The target is ribosome-binding factor A from Candidatus Taylorbacteria, or possibly one domain of it: MKTDHRSERILSLIARFSAEYIARETGGHSLITVTRVELSDTLKYATIFFTVYPESEEEAALKFLQRRTNDMRGYIDEHVRMAQVPRLKCEIDWGEKNRQKIEDISAKDQKRK

The starting design is an 80-residue minibinder: SAEEILAELQRLFQEIAAEFPSYSEEFREHGDSPEGIFKIYNEIKQEAASSGDEEQIDIVFEYQREFQRLLQEYQRAQAQ

Co-folded model of the target and the binder:
């Protein structure tokens, strides 16, 4: 078993404090939920994956977060004792959406009648 | 069914409302719909996050993933 405890700790901290930042900085128009974080192979970048409710607010949420990655990194840096906080990217969790879409395809088959 | 999902949303919100009793009247007025529950939950989330109260923040985030799943499931159940 090849588990990197340092990487798991880093991912957990980034997920926790990115979620806090997002909750503080977003209004009541959408619910943005961090679902997972991935580190790049070089550990220079972390990608924060998220979902948005309602779906109609997805594009606005993505643009909002993409504009705030440096500010969010600063928030994480203030609250986490790590030598280097990775640069952040924010992406919609398409894997989660695809799983839901597969389920919805079955429901849509019933609905088409 | 959408009715079952809404009942679960309301049950889940009642758990959070016990930690944020100042929102009881707002829930009574608006908690009969997923949109109302969503709005109230976001208000609680913003208040907890802005307060810096770590315990309140932890409570809110403990429930957030489940709230979003149920809200999205309700939306899918409403698709016609």
């Amino acid at each position: 078993m090849k588990t990197d405890h340092r990487s798991e700790r880093i991912l957990s901290l980034i997920a926790r404090f990115s979620a806090e930042y997002i909750a503080r900085e977003t209004g009541g128009h959408s619910l943005i939920t961090v679902t997972r974080v991935e580190l790049s192979d070089t550990l220079k970048y972390a990608t924060i994956f998220f979902t948005v409710y309602p779906e109609s607010e997805e594009e606005a949420a993505l643009k909002f977060l993409q504009r705030r990655t440096n500010d969010m990194r600063g928030y994480i840096d203030e609250h986490v004792r790590m030598a280097q906080v990775p640069r952040l990217k924010c992406e919609i969790d398409w894997g989660e959406k695809n799983r839901q879409k597969i389920e919805d395809i079955s429901a849509k088959d019933q609905k088409r009648k | 069914s959408a009715e079952e999902i809404l009942a679960e949303l309301q049950r889940l919100f009642q758990e959070i409302a016990a930690e944020f009793p100042s929102y009881s009247e707002e829930f009574r007025e608006h908690g009969d719909s997923p949109e109302g529950i969503f709005k109230i939950y976001n208000e609680i989330k913003q208040e907890a996050a802005s307060s810096g109260d770590e315990e309140q923040i932890d409570i809110v985030f403990e429930y957030q993933r489940e709230f979003q799943r149920l809200l999205q499931e309700y939306q899918r159940a409403q698709a016609q």

The binder lays its third and fourth helices across the target. They meet a target helix carrying R16, A19, E20, A23 and R24, a loop from G28 to S30, and strands that present L31, T33, T51 and Y53. Farther along lies another target helix, with Q100 and D104. Every structure and outcome here comes from a computer's prediction of the interface, not from an experiment. Each mutant is made from the best design so far, the incumbent, and compared with it.

Q72S is likely an improvement. The binder's Q72, on helix 4, lies against target Y53 and hydrogen-bonds to the backbone of target V52, whereas serine only grazes Y53 and Q100. In exchange, two binder neighbors engage target Q100: Q68 through a hydrogen bond and R69 through packing. The shorter side chain may leave room for that helix to settle closer. This mutant becomes the incumbent.

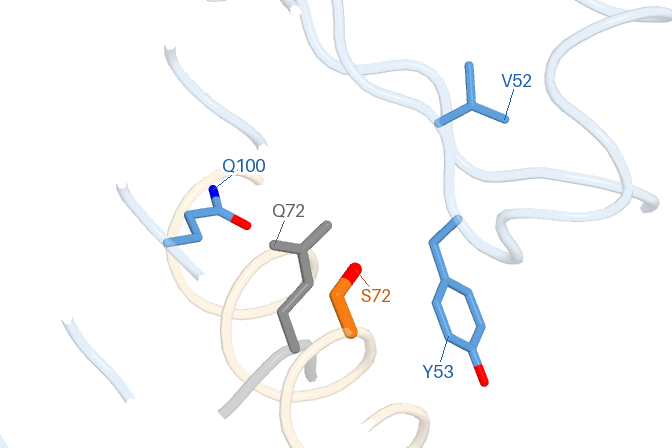
Q72S beside target V52, Y53 and Q100, with the old side chain gray, the new one orange and target residues blue. Only one of the repeated predictions is pictured each time, with dashes for its possible hydrogen bonds; the text follows the consensus of the predictions, so the two can differ.

If R65S and Q68N are introduced together, binding is predicted to weaken. Both shorten side chains on helix 4. R65 packs against target T35 and bonds to its backbone, while serine makes no lasting contact. N68 still reaches target T33 and T51 but loses the bond to Q100, and binder R69 leaves Q100 too. Lost reach is a plausible cause at either position. The incumbent stays.

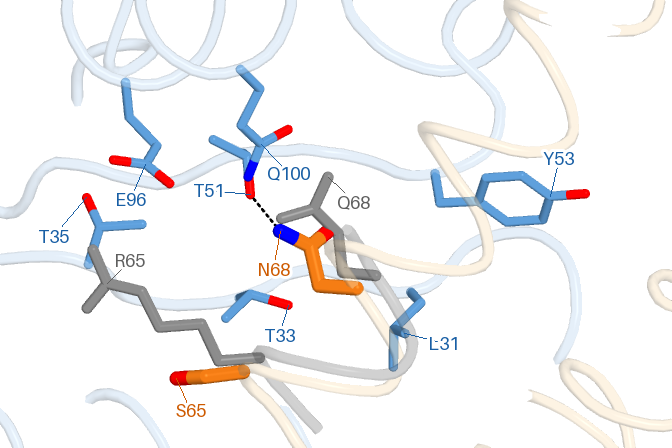
Q68N and R65S, with target residues including T33, T35, T51 and Q100.

With F61I and R76K, the predicted affinity falls sharply. The binder's F61 ring rests on A19 and E20 of the target helix, and isoleucine reaches only A19. Near the end of helix 4, R76 packs against target K101 and forms a salt bridge with D104, but lysine merely brushes the surface. Binder Q68 gains strand contacts while giving up Q100. Conserving hydrophobicity and charge is not enough for this pair.

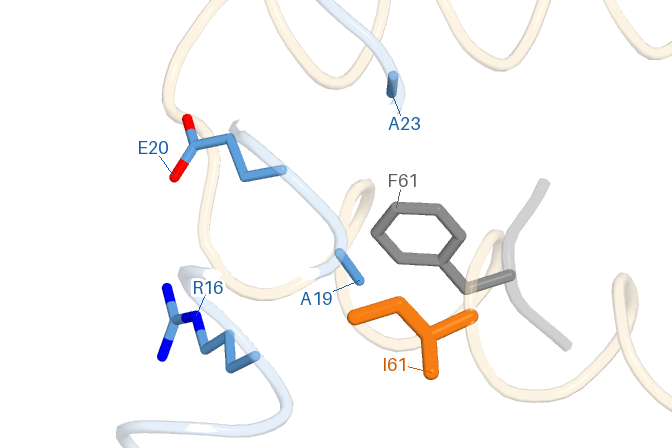
F61I against target R16, A19, E20 and A23.

F61R with S72A is likely a major setback. The mutant has no reliable docked structure, so there are no new contacts to read. S72 had little contact to lose, which casts suspicion on position 61, where a flexible, charged chain replaces a ring lying over a target alanine.

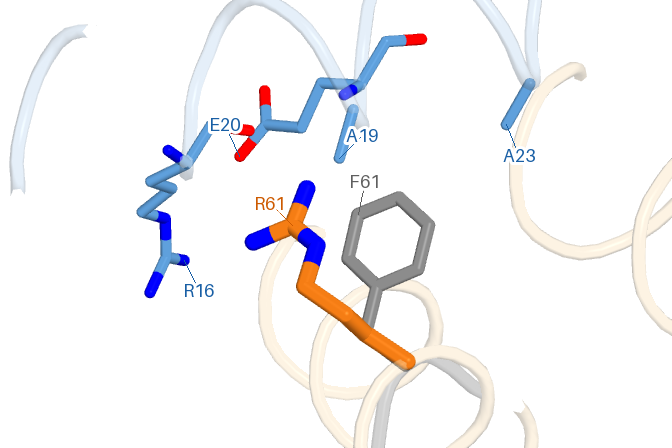
F61R, overlaid on the incumbent's pose, near target R16, A19, E20 and A23.

If R69S is introduced, binding is expected to stay about the same. Serine touches target Q100 just as arginine does, so this helix 4 contact seems to need neither length nor positive charge. The incumbent keeps R69.

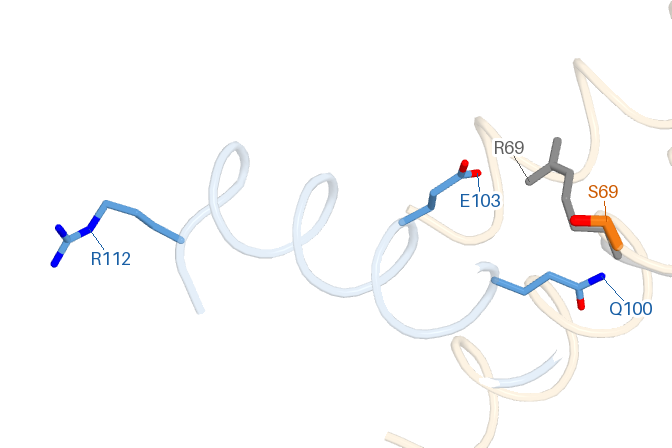
R69S near target Q100, E103 and R112.

With F61S and E73D, the modelled affinity drops steeply, and the binder's placement becomes uncertain. Serine is too small and polar to cover target A19 and E20 as the ring does. Binder E73 sits by target D104, acid beside acid, and aspartate retains that charge. The missing ring is the likelier culprit, though the pair cannot prove it.

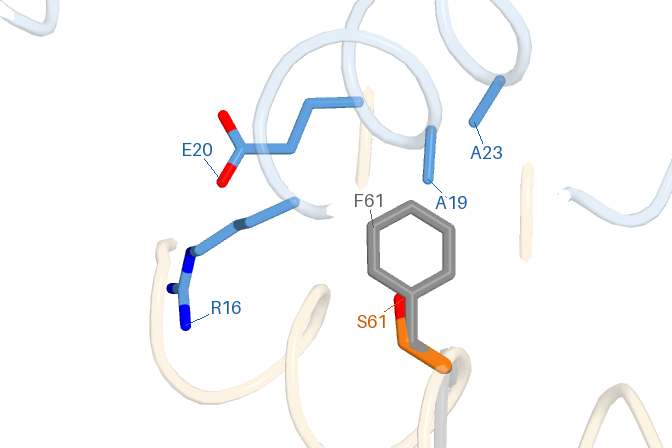
F61S, overlaid on the incumbent's pose, with target R16, A19, E20 and A23.

Q75I is likely a large setback, even as a lone mutation. The binder's Q75 lies along target Y53 and P54, and with isoleucine no dependable complex emerges. Packing contacts need not call for a hydrophobic residue: this spot may prefer an unbranched chain with a polar tip.

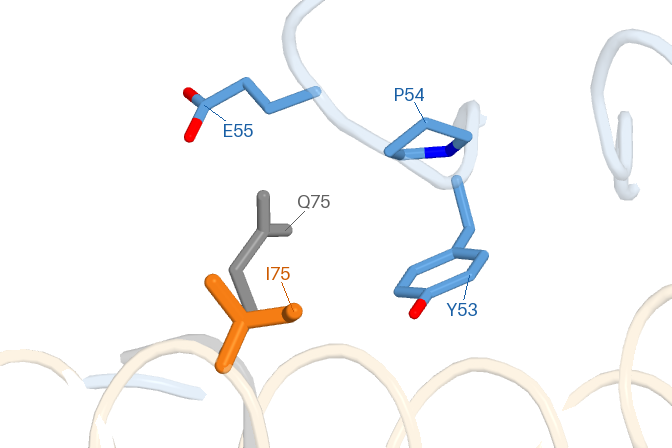
Q75I beside target Y53, P54 and E55.

If R11I and Y41K are introduced, binding is predicted to weaken greatly, with no trustworthy docking. R11, on the binder's first helix, has no regular contact with the target. Y41, on helix 3, leans on target L31, and lysine is a poor substitute for a ring against leucine. That may explain the loss, though R11I could matter indirectly.

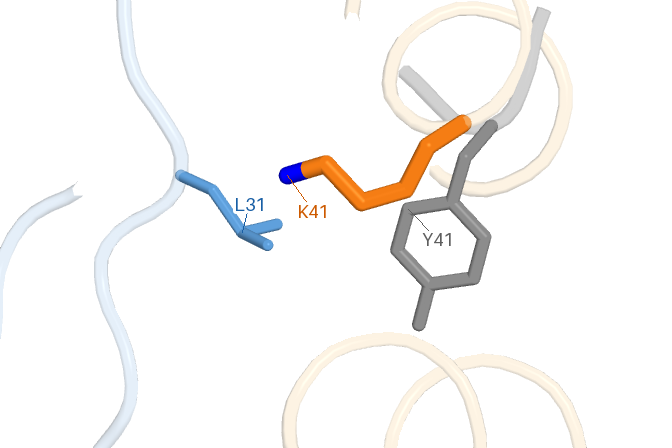
Y41K, overlaid on the incumbent's pose, next to target L31.

With Y41F and Q75E, the predicted affinity rises. F41 sheds a hydroxyl but keeps the ring on target L31. E75 preserves glutamine's shape and its packing against target Y53 and P54, and adds a hydrogen bond to the backbone of target E55. A carboxylate is a good acceptor for a backbone NH, which may offset the nearby negative charge of E55. Neither mutation can claim the gain alone, and both enter the incumbent.

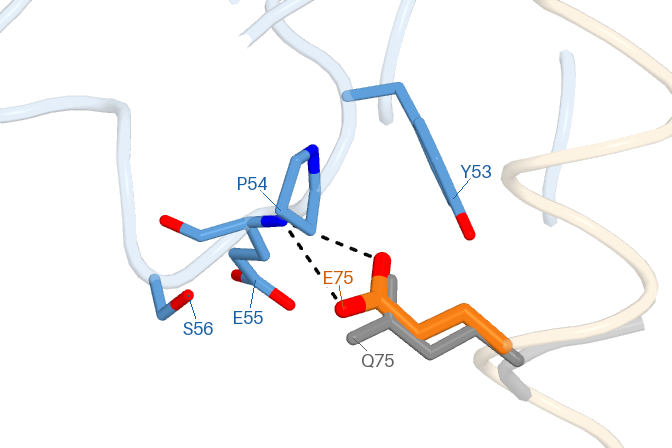
Q75E with target Y53, P54, E55 and S56.

S1G with E73R is likely a wash. The binder's first residue makes no consistent contact in either form. R73 turns the like-charge pairing with target D104 into a salt bridge, which looks attractive, yet the mutant gains nothing overall. Exposed salt bridges often contribute little, because water already satisfies both partners. Neither mutation is kept.

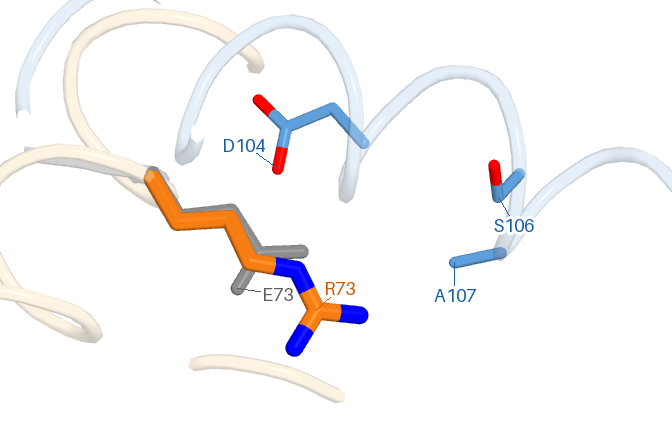
E73R near target D104, S106 and A107.

If E4M and F61T are introduced, binding is expected to weaken severely, and the model cannot place the binder with confidence. E4, on helix 1, has no stable target contact in this incumbent, while F61 spans target A19, E20 and A23. Four different replacements of F61 have now accompanied large predicted losses. Each came with a second mutation, but the pattern suggests that this shallow patch needs a broad ring.

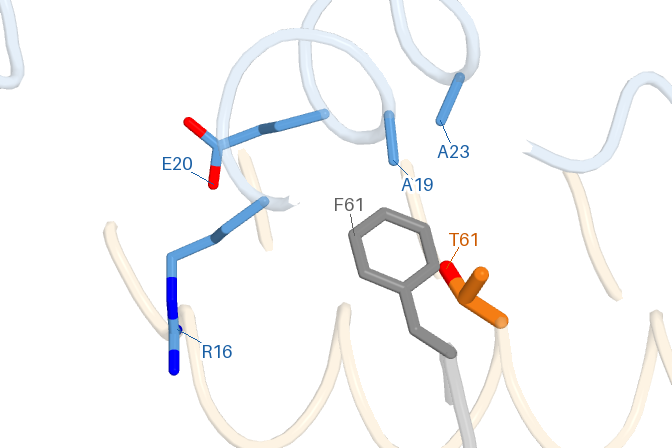
F61T, overlaid on the incumbent's pose, facing target R16, A19, E20 and A23.

With F38W and R69P, the computed affinity falls. F38, on helix 3, nestles among target H29, S30, L31 and Y53. The bulkier tryptophan picks up G28 but loses H29 and L31, and binder K45 also slips off L31. P69 still touches target Q100, but proline lacks the backbone NH that a helix relies on. Either a poorer fit or a strained helix could be responsible, and the incumbent stands.

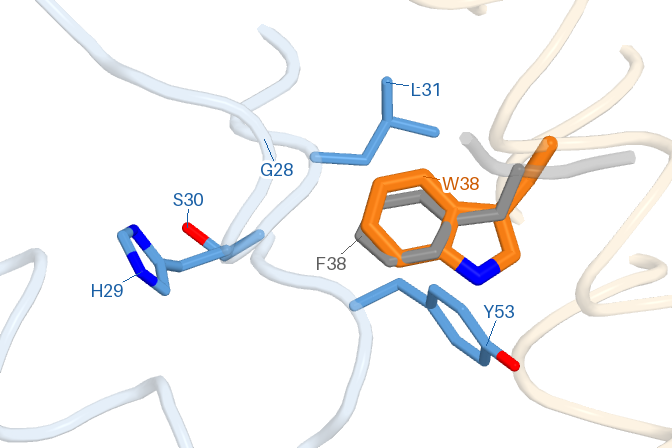
F38W among target G28, H29, S30, L31 and Y53.

N42L with E73N is likely a serious setback. On helix 3, leucine packs against target G28 and L31, which asparagine only skims. N73 removes the acid beside target D104, but binder R76 loses its salt bridge to D104, and binder E75 leaves target P54. Local gains may be outweighed by this loosening at the end of helix 4.

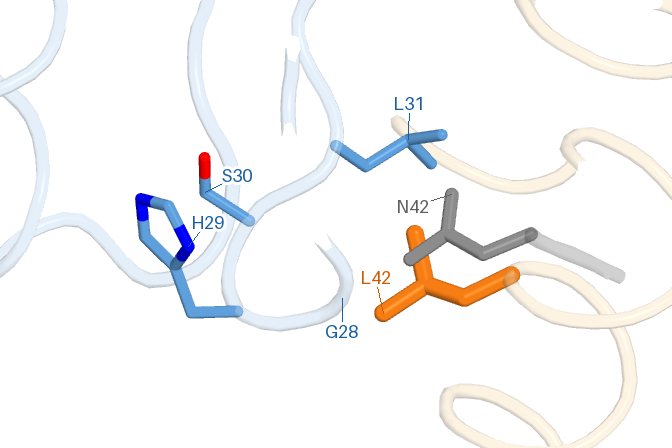
N42L beside target G28, H29, S30 and L31.

If E54D is introduced, predicted binding hardly changes. The binder's E54, early in helix 4, makes only glancing contact with target R16 and F17. Aspartate forms a salt bridge with R16 but also approaches the negative target E20, and binder F38 loses target H29. These effects may cancel, and E54 stays.

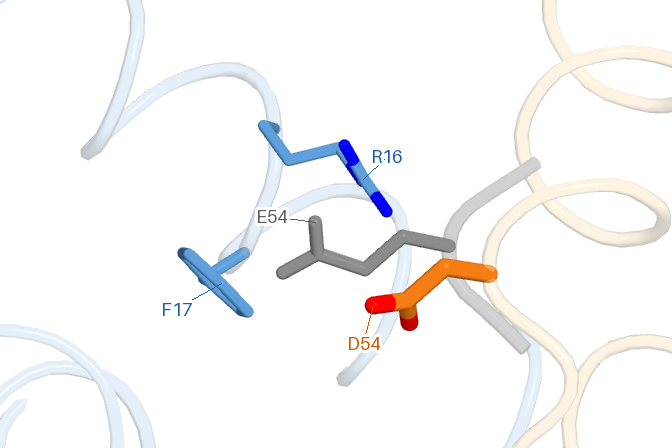
E54D near target R16 and F17.

With A49L and Q68H, the modelled affinity rises. A49, on helix 3, offers just a backbone hydrogen bond to target R24. Leucine keeps it and adds packing against target E20, A23 and R24, whose hydrocarbon portions make a usable nonpolar surface. H68 gives up glutamine's bond to target Q100 but spreads across L31, T33, T51, V52 and Y53, hydrogen-bonding to both threonines and the Y53 backbone. A flat ring with polar nitrogens seems well suited to this mixed surface. The two contributions cannot be separated, and both mutations join the incumbent.

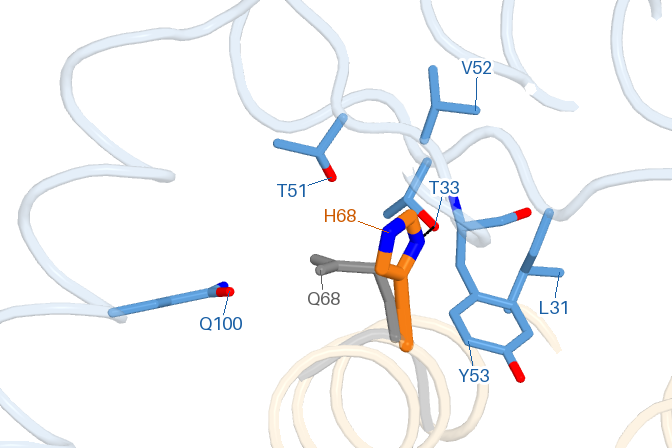
Q68H with target L31, T33, T51, V52, Y53 and Q100.

S1G on its own is likely neutral. The binder's terminal serine just brushes target K111, and glycine loses that faint contact at no apparent cost. The incumbent is unchanged.

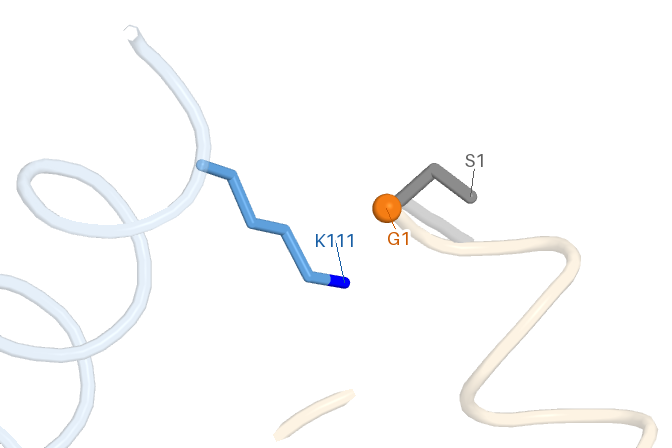
S1G near target K111.

If L71I is introduced, binding is predicted to weaken. Both side chains pack against target Y53 from helix 4, but elsewhere binder F41 loses target L31 and binder E75 loses its bond to the target E55 backbone, despite new packing by binder F67 and E73. Isoleucine branches closer to the backbone, which may nudge the neighbors out of position. L71 stays.

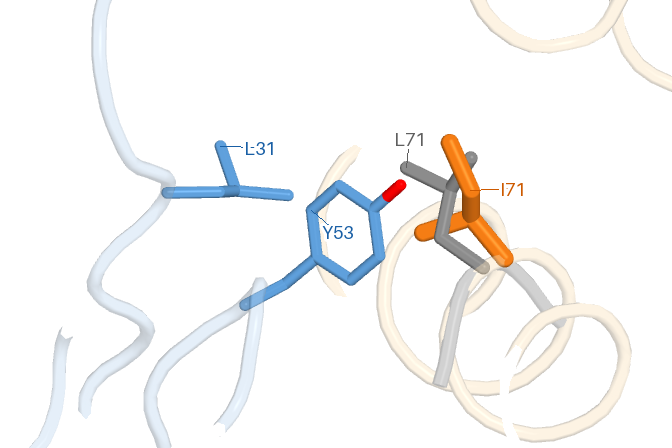
L71I beside target L31 and Y53.

With E4D and L71D, the predicted affinity plunges, and no convincing complex forms in the model. Binder E4 now makes a salt bridge with target K111, which a shorter acid might miss. Probably more damaging, D71 puts a charge where leucine covers the target's Y53 ring.

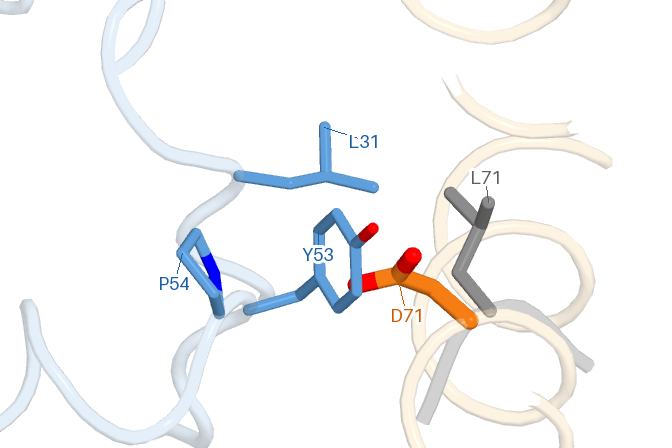
L71D, overlaid on the incumbent's pose, with target L31, Y53 and P54.

The best design overall carries Y41F, A49L, Q68H, Q72S and Q75E. It has a confidently modelled interface and is predicted to bind far better than the starting design: SAEEILAELQRLFQEIAAEFPSYSEEFREHGDSPEGIFKIFNEIKQEALSSGDEEQIDIVFEYQREFHRLLSEYERAQAQ

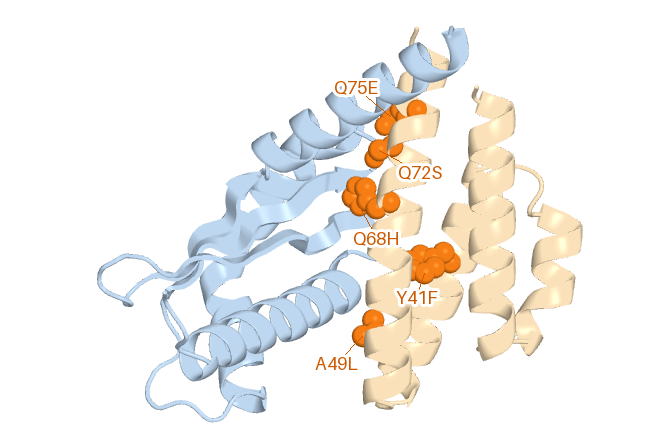
The final complex, with the target pale blue, the binder pale orange and side chains that differ from the start as orange spheres.

For this target, the predictions favor close-fitting cover of two patches. Over target A19, E20, A23 and R24, the binder does best with phenylalanine at 61 and leucine at 49. Around target L31 and Y53, the preferred set is phenylalanine at 38 and 41, leucine at 71, and histidine at 68, which also bonds to target T33 and T51 while binder Q64 bonds to T33. At the edge, the models favor a small serine at 72, glutamate at 75 reaching the target backbone, and arginine at 76 facing target D104. Several of these preferences rest on paired mutations and are less certain individually.

The predictions argue against losing the ring at 61, placing charge at 41 or 71, using isoleucine at 71 or 75, and probably putting proline inside helix 4. Extra salt bridges from binder positions 54 and 73 bring no predicted gain, so shape and well-placed hydrogen bonds look like the better investment.